# Replacements in a minibinder against acyl carrier protein

The target is an acyl carrier protein from Streptomyces acidiscabies.

Target sequence: GPLPGGGRRTGLLRDLAKEAPAREAAVGALPSEELSEEELRALLHEQTVSVIVSEMKLERAQLDPDRSLLKSGLDSVMAIVIRRRLERLLERKLPANLVWHQQTVTAIVNYLVTSARS

Starting binder: NITKEDFFEAHRQTEEKYKKTKSKEVAKVFIKLIKRFMRHYPMSKKDKKELIRIAKEIKKNIKDPKAILKLMKEFKKFMKRFFAQ

All structures and effects on binding described here are computed rather than measured.

## I2P

The first mutant puts proline in place of Ile2, a binder loop residue resting against the target's Val77. Predicted binding is reduced. Pro2 still reaches Val77, so the cost may lie in a stiffer backbone or a poorer nonpolar fit.

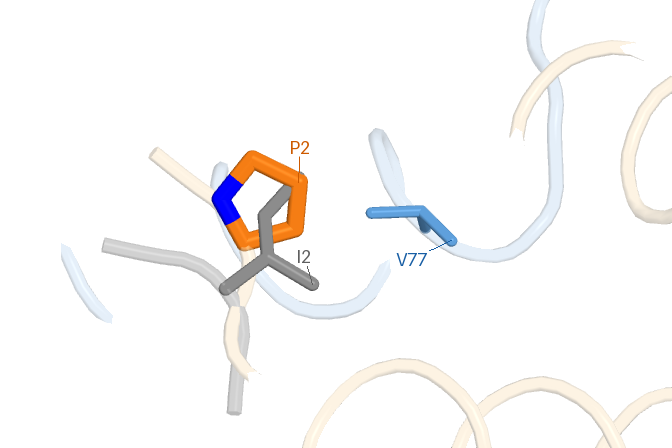
I2P beside target Val77, with the old side chain gray, the new one orange and the target blue. In every panel, a dashed line is a polar contact in that particular model; some don't hold up in repeat predictions, and the text doesn't count them.

## E25Q+L33E

On binder helix 2, Glu25 lies against target Leu70 and Lys71, while Leu33 grazes target Ser76 and Val77. Replacing both leaves predicted binding essentially unchanged. Glu33 hydrogen-bonds to Ser76, but Gln25 loses Lys71, so gains and losses may cancel.

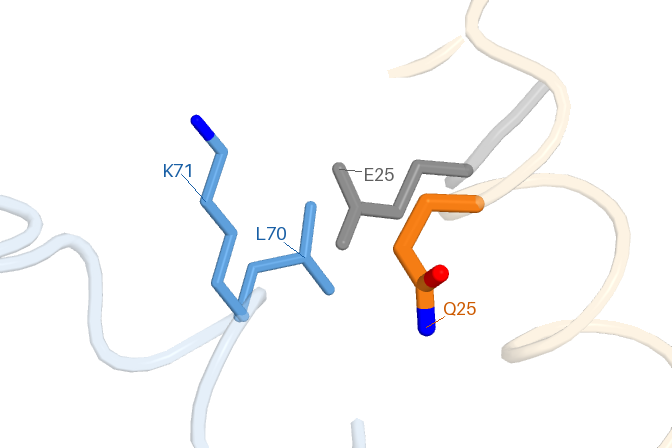
E25Q with target Leu70 and Lys71.

## F7L+E25G

This mutant shrinks Phe7, a helix 1 contact for target Val77, and removes the Glu25 side chain from beside target Leu70 and Lys71. It underperforms severely in silico, with no reliable binding pose. Lost contact surface or a helix loosened by glycine could be responsible.

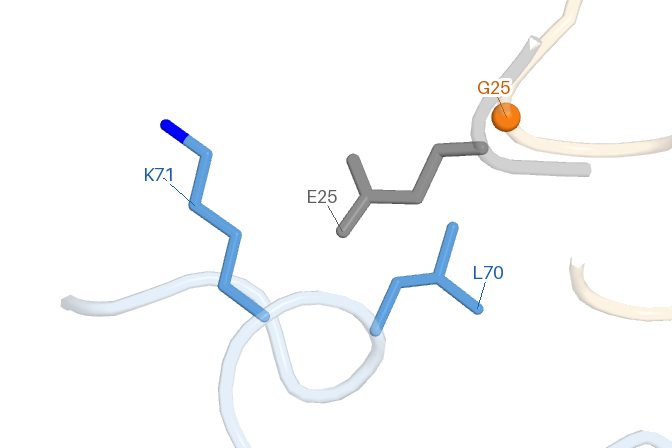
E25G with target Leu70 and Lys71.

## I2V

Binder Ile2, touching target Val77, is shortened by one carbon. Predicted affinity increases, and this mutant becomes the baseline. Val2 keeps the same partner, so the contacts do not explain the gain; perhaps a compact branched residue fits better than isoleucine or proline.

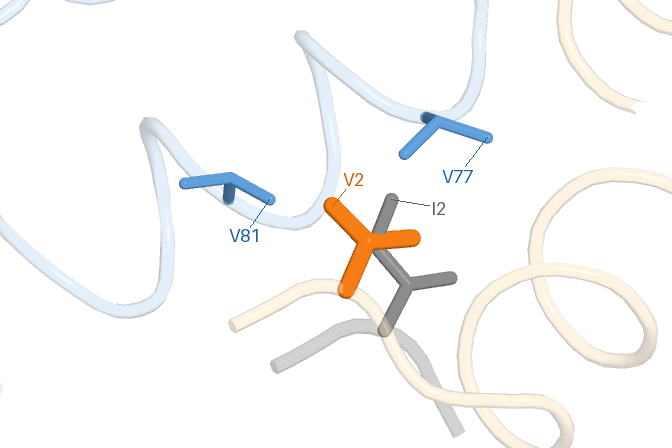
I2V with target Val77 and Val81.

## A10G

Ala10 on binder helix 1, which sits against target Ser76 and Val77, loses its methyl group. Predicted binding is much stronger, and A10G joins the baseline. The Gly10 backbone now hydrogen-bonds to Ser76, and binder Lys17 to the backbone of target Trp100. Glycine usually destabilizes helices, but here it probably lets the proteins settle closer together.

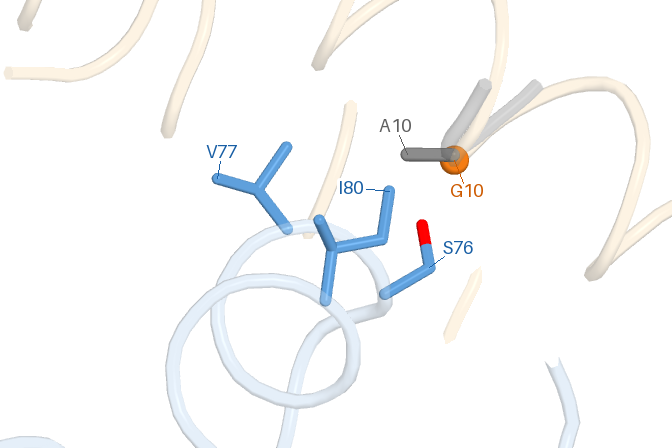
A10G with target Ser76, Val77 and Ile80.

## K17F+K32N

Binder Lys17 touches target Trp100 and bonds to its backbone; binder Lys32 meets target Gly73 and Asp75. With both replaced, the mutant is expected to be a stronger binder and becomes the baseline. Phe17 leans on Trp100 without the bond, while Asn32 keeps Asp75 and hydrogen-bonds to the backbone of target Leu74. Aromatic contact, the new bond or both may help.

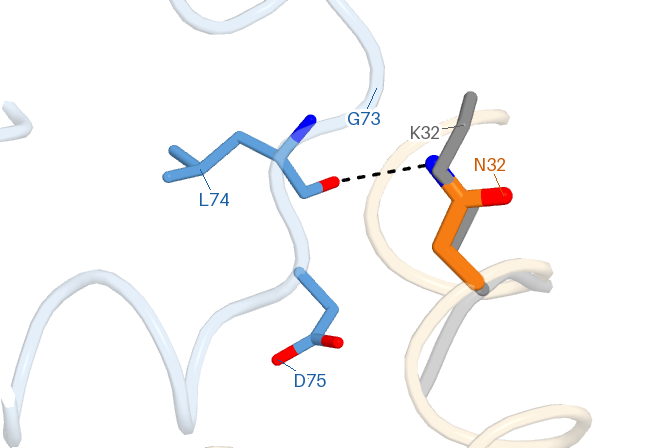
K32N with target Gly73, Leu74 and Asp75.

## F17Y

A hydroxyl is added to binder Phe17, the ring beside target Trp100. Predicted affinity holds steady, and the baseline keeps phenylalanine. Tyr17 adds hydrogen bonds to the target's Gln103 and Trp100 backbone, but these may only repay the cost of taking the hydroxyl out of water.

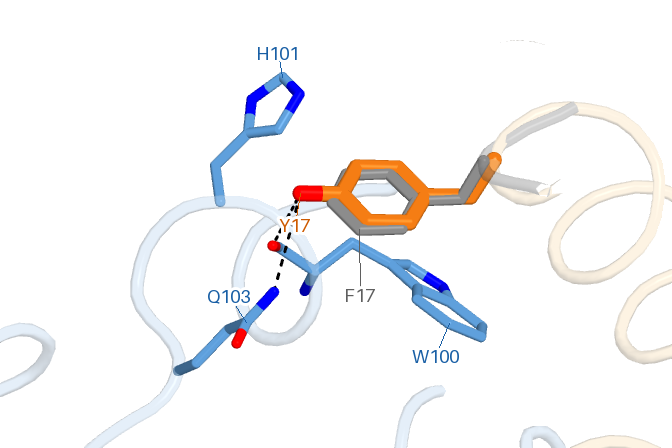
F17Y with target Trp100, His101 and Gln103.

## R36I

Arg36 on binder helix 2 forms salt bridges with target Glu55 and Asp75 and touches Val77. With isoleucine here, predicted affinity decreases. Ile36 retains only a contact with Asp75, and a nonpolar side chain is probably a poor partner for that carboxylate.

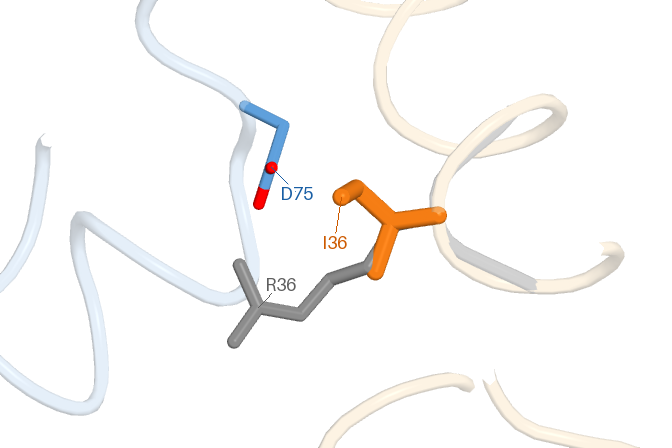
R36I with target Asp75, the old binder superimposed on the new pose.

## G10L+E25R

Leucine replaces binder Gly10, whose backbone bonds to target Ser76, and arginine replaces binder Glu25 beside target Lys71. Predicted binding is far weaker, and no dependable pose emerges. Leucine may obstruct the close approach and arginine may repel Lys71, but their effects cannot be separated.

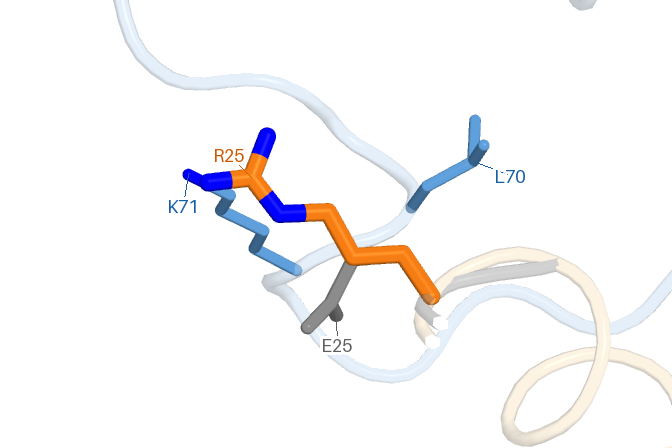
E25R with target Leu70 and Lys71, the mutant superimposed on the earlier design's pose.

## E9L

Glu9 on binder helix 1, which contacts target Ile80, becomes leucine. Predicted binding is about the same, so the baseline stands. Leu9 also meets Ile80, while binder Arg36 loses its bridge to target Glu55. Glutamate's methylene groups may already supply enough nonpolar contact.

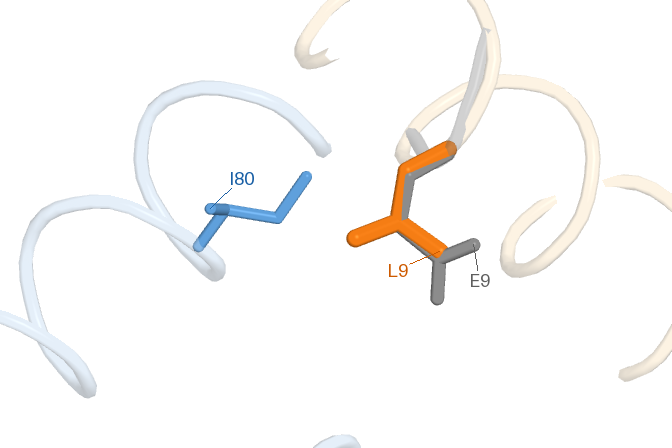
E9L with target Ile80.

## F17L+R39L

Leucines replace binder Phe17, against target Trp100, and binder Arg39, which only brushes target Asp75. The mutant is expected to be a weaker binder. Leu17 still touches Trp100, but binder Thr14 no longer does, and Leu39 has no lasting partner. Losing the ring, the positive charge or both could explain this.

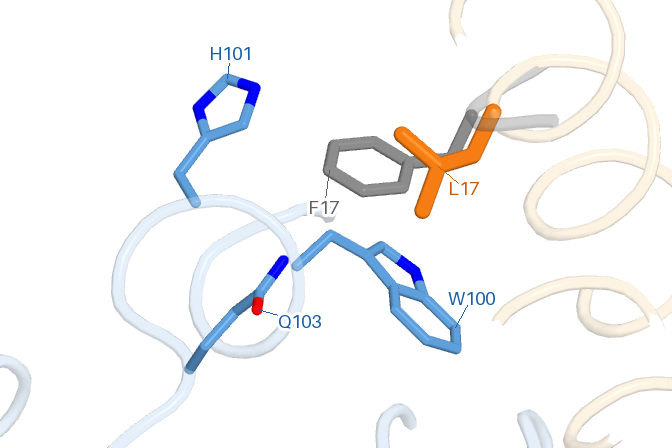
F17L with target Trp100, His101 and Gln103.

## D6M+G10N

Both replacements fall on binder helix 1, where Asp6 forms a salt bridge with target Arg84 and Gly10 bonds to target Ser76. Predicted affinity decreases sharply, leaving the binder's placement uncertain. Methionine cannot form the bridge, and asparagine may crowd the interface; either could dominate.

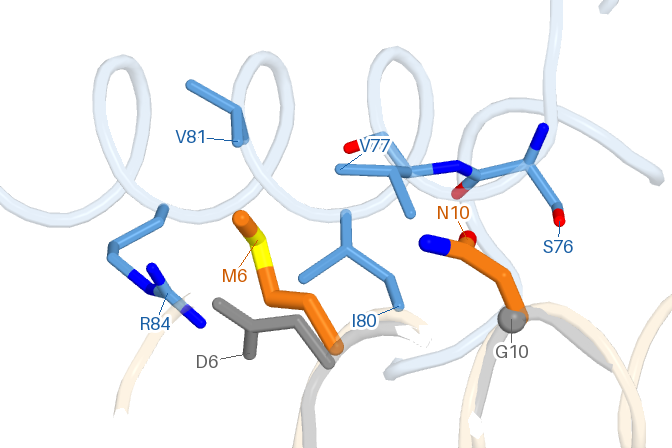
D6M+G10N superimposed on the earlier design's pose, with target Ser76, Val77, Ile80, Val81 and Arg84.

## T14M

Methionine replaces binder Thr14, which hydrogen-bonds to target Ser76 and touches Trp100. The mutant roughly matches the baseline in silico and is not kept. Met14 contacts both residues without the bond, suggesting that added nonpolar surface can compensate for the hydroxyl.

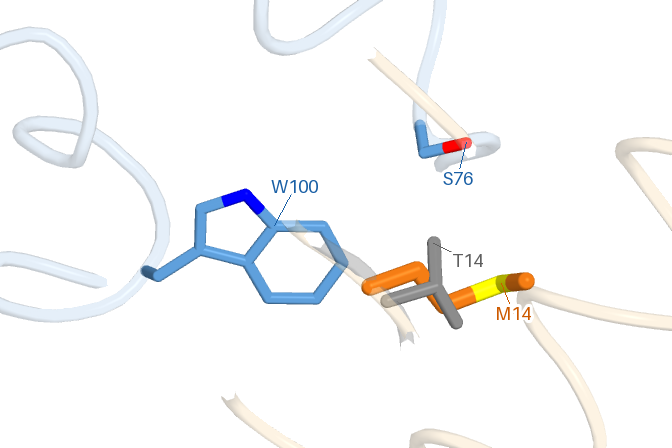
T14M with target Ser76 and Trp100.

## R36K+K76E

Binder Arg36, bridging target Glu55 and Asp75, becomes lysine. The binder's Lys76, on helix 4 with no regular target partner, becomes glutamate. Predicted binding is effectively unchanged, and neither is adopted. Lys36 keeps the target's Asp75 bridge and Val77 contact, while Glu76 stays unengaged, so the Glu55 bridge appears dispensable.

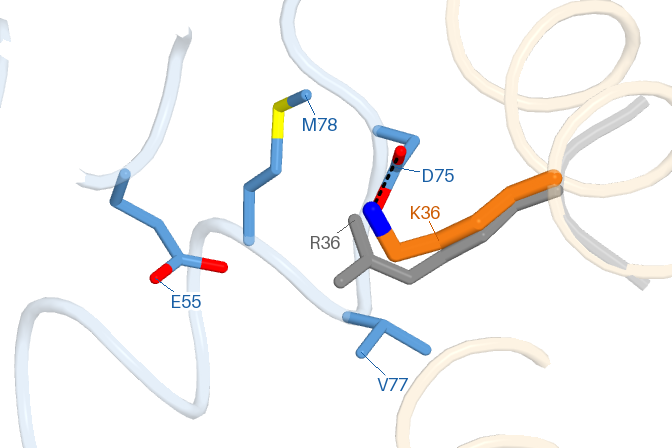
R36K with target Glu55, Asp75, Val77 and Met78.

## N1D

The binder's first residue, Asn1, just within reach of target Arg84, becomes aspartate. Predicted affinity stays level, and the baseline remains. Asp1 makes equally faint contact, perhaps because the chain end is too mobile to hold a salt bridge.

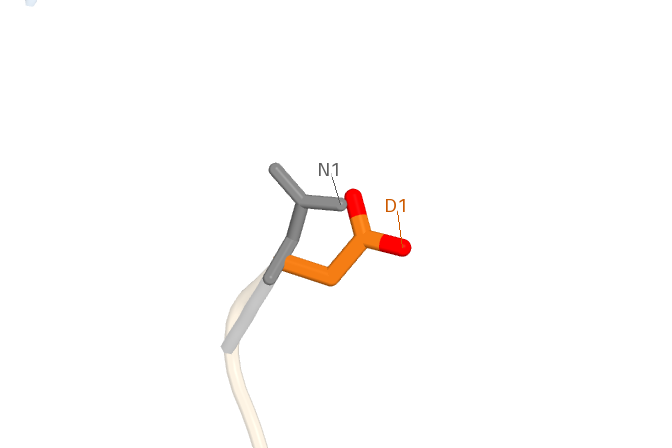
N1D, with no target residue near enough to be drawn.

## R36H

Histidine replaces binder Arg36, the partner of target Glu55, Asp75 and Val77. Predicted binding is comparable, and arginine stays. His36 hydrogen-bonds to Asp75 and touches Val77. Lysine also provides a polar bond and that contact, whereas isoleucine provides neither, suggesting that these matter more than a full charge.

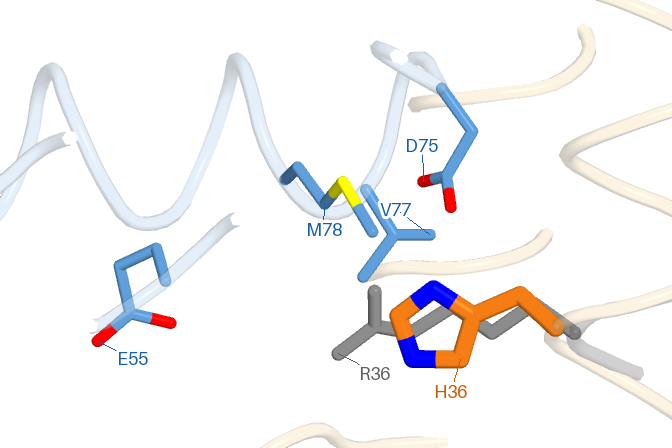
R36H with target Glu55, Asp75, Val77 and Met78.

## L33M

Binder Leu33, which skims target Asp75, Ser76 and Val77, becomes methionine. The mutant performs like the baseline in silico and is set aside. Met33 meets Ser76 and Val77 more fully, but binder Gly10 loses its bond to Ser76, possibly offsetting the gain.

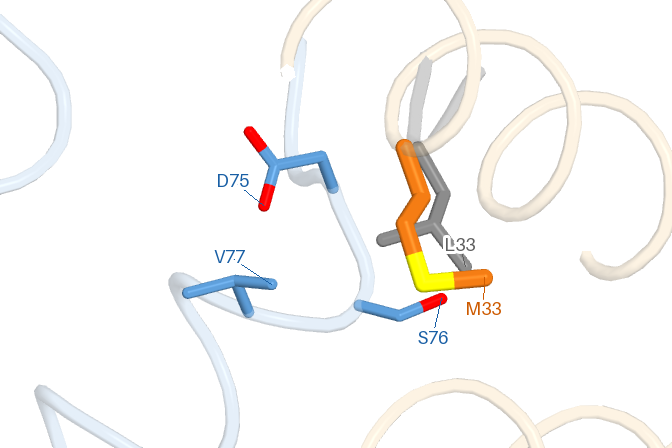
L33M with target Asp75, Ser76 and Val77.

## T14L+R36D

Leucine replaces binder Thr14, a partner of target Ser76 and Trp100, and aspartate replaces binder Arg36, opposite target Glu55 and Asp75. Predicted binding is greatly reduced, with no trustworthy pose. Repulsion between carboxylates is a plausible cause, though leucine may also fit poorly.

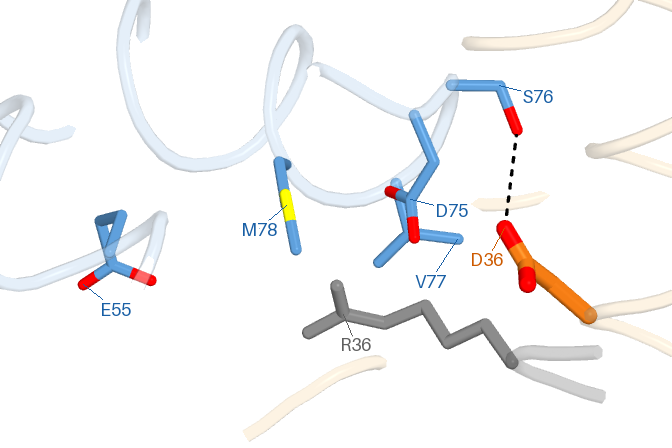
R36D with target Glu55, Asp75, Ser76, Val77 and Met78.

## What this target wants from a binder

The best design carries I2V+A10G+K17F+K32N and is expected to be a much stronger binder than the starting sequence.

Final binder: NVTKEDFFEGHRQTEEFYKKTKSKEVAKVFINLIKRFMRHYPMSKKDKKELIRIAKEIKKNIKDPKAILKLMKEFKKFMKRFFAQ

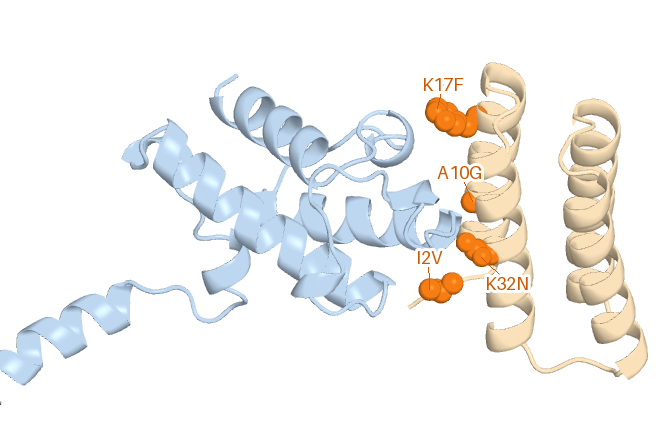
The final complex, with the target pale blue, the binder pale orange and the replaced side chains as orange spheres.

The predictions favor a close fit of binder helices 1 and 2 around target Asp75, Ser76 and Val77. Glycine at binder position 10 gives the largest isolated gain, and both double mutants that enlarge it fare far worse. Nearby, binder Val2 and Phe7 cover target Val77 with nonpolar surface, and binder Asp6 pairs with target Arg84.

Target Trp100 is the other focus, surrounded by binder Gln13, Thr14, Phe17, Val26 and Val29. An aromatic ring appears preferable at position 17, although its gain comes together with Asn32, which bonds to the target backbone. At binder position 36, the predictions favor a side chain that bonds to target Asp75 and reaches Val77: arginine, lysine or histidine.

They argue against proline at binder position 2 and isoleucine at 36. Less certainly, because the evidence comes from paired replacements, they also disfavor bulk at 10, negative charge at 36, and glycine or arginine at 25. Binder positions 1, 9, 14 and 33 tolerate some change, but an extra contact alone does not ensure higher predicted affinity.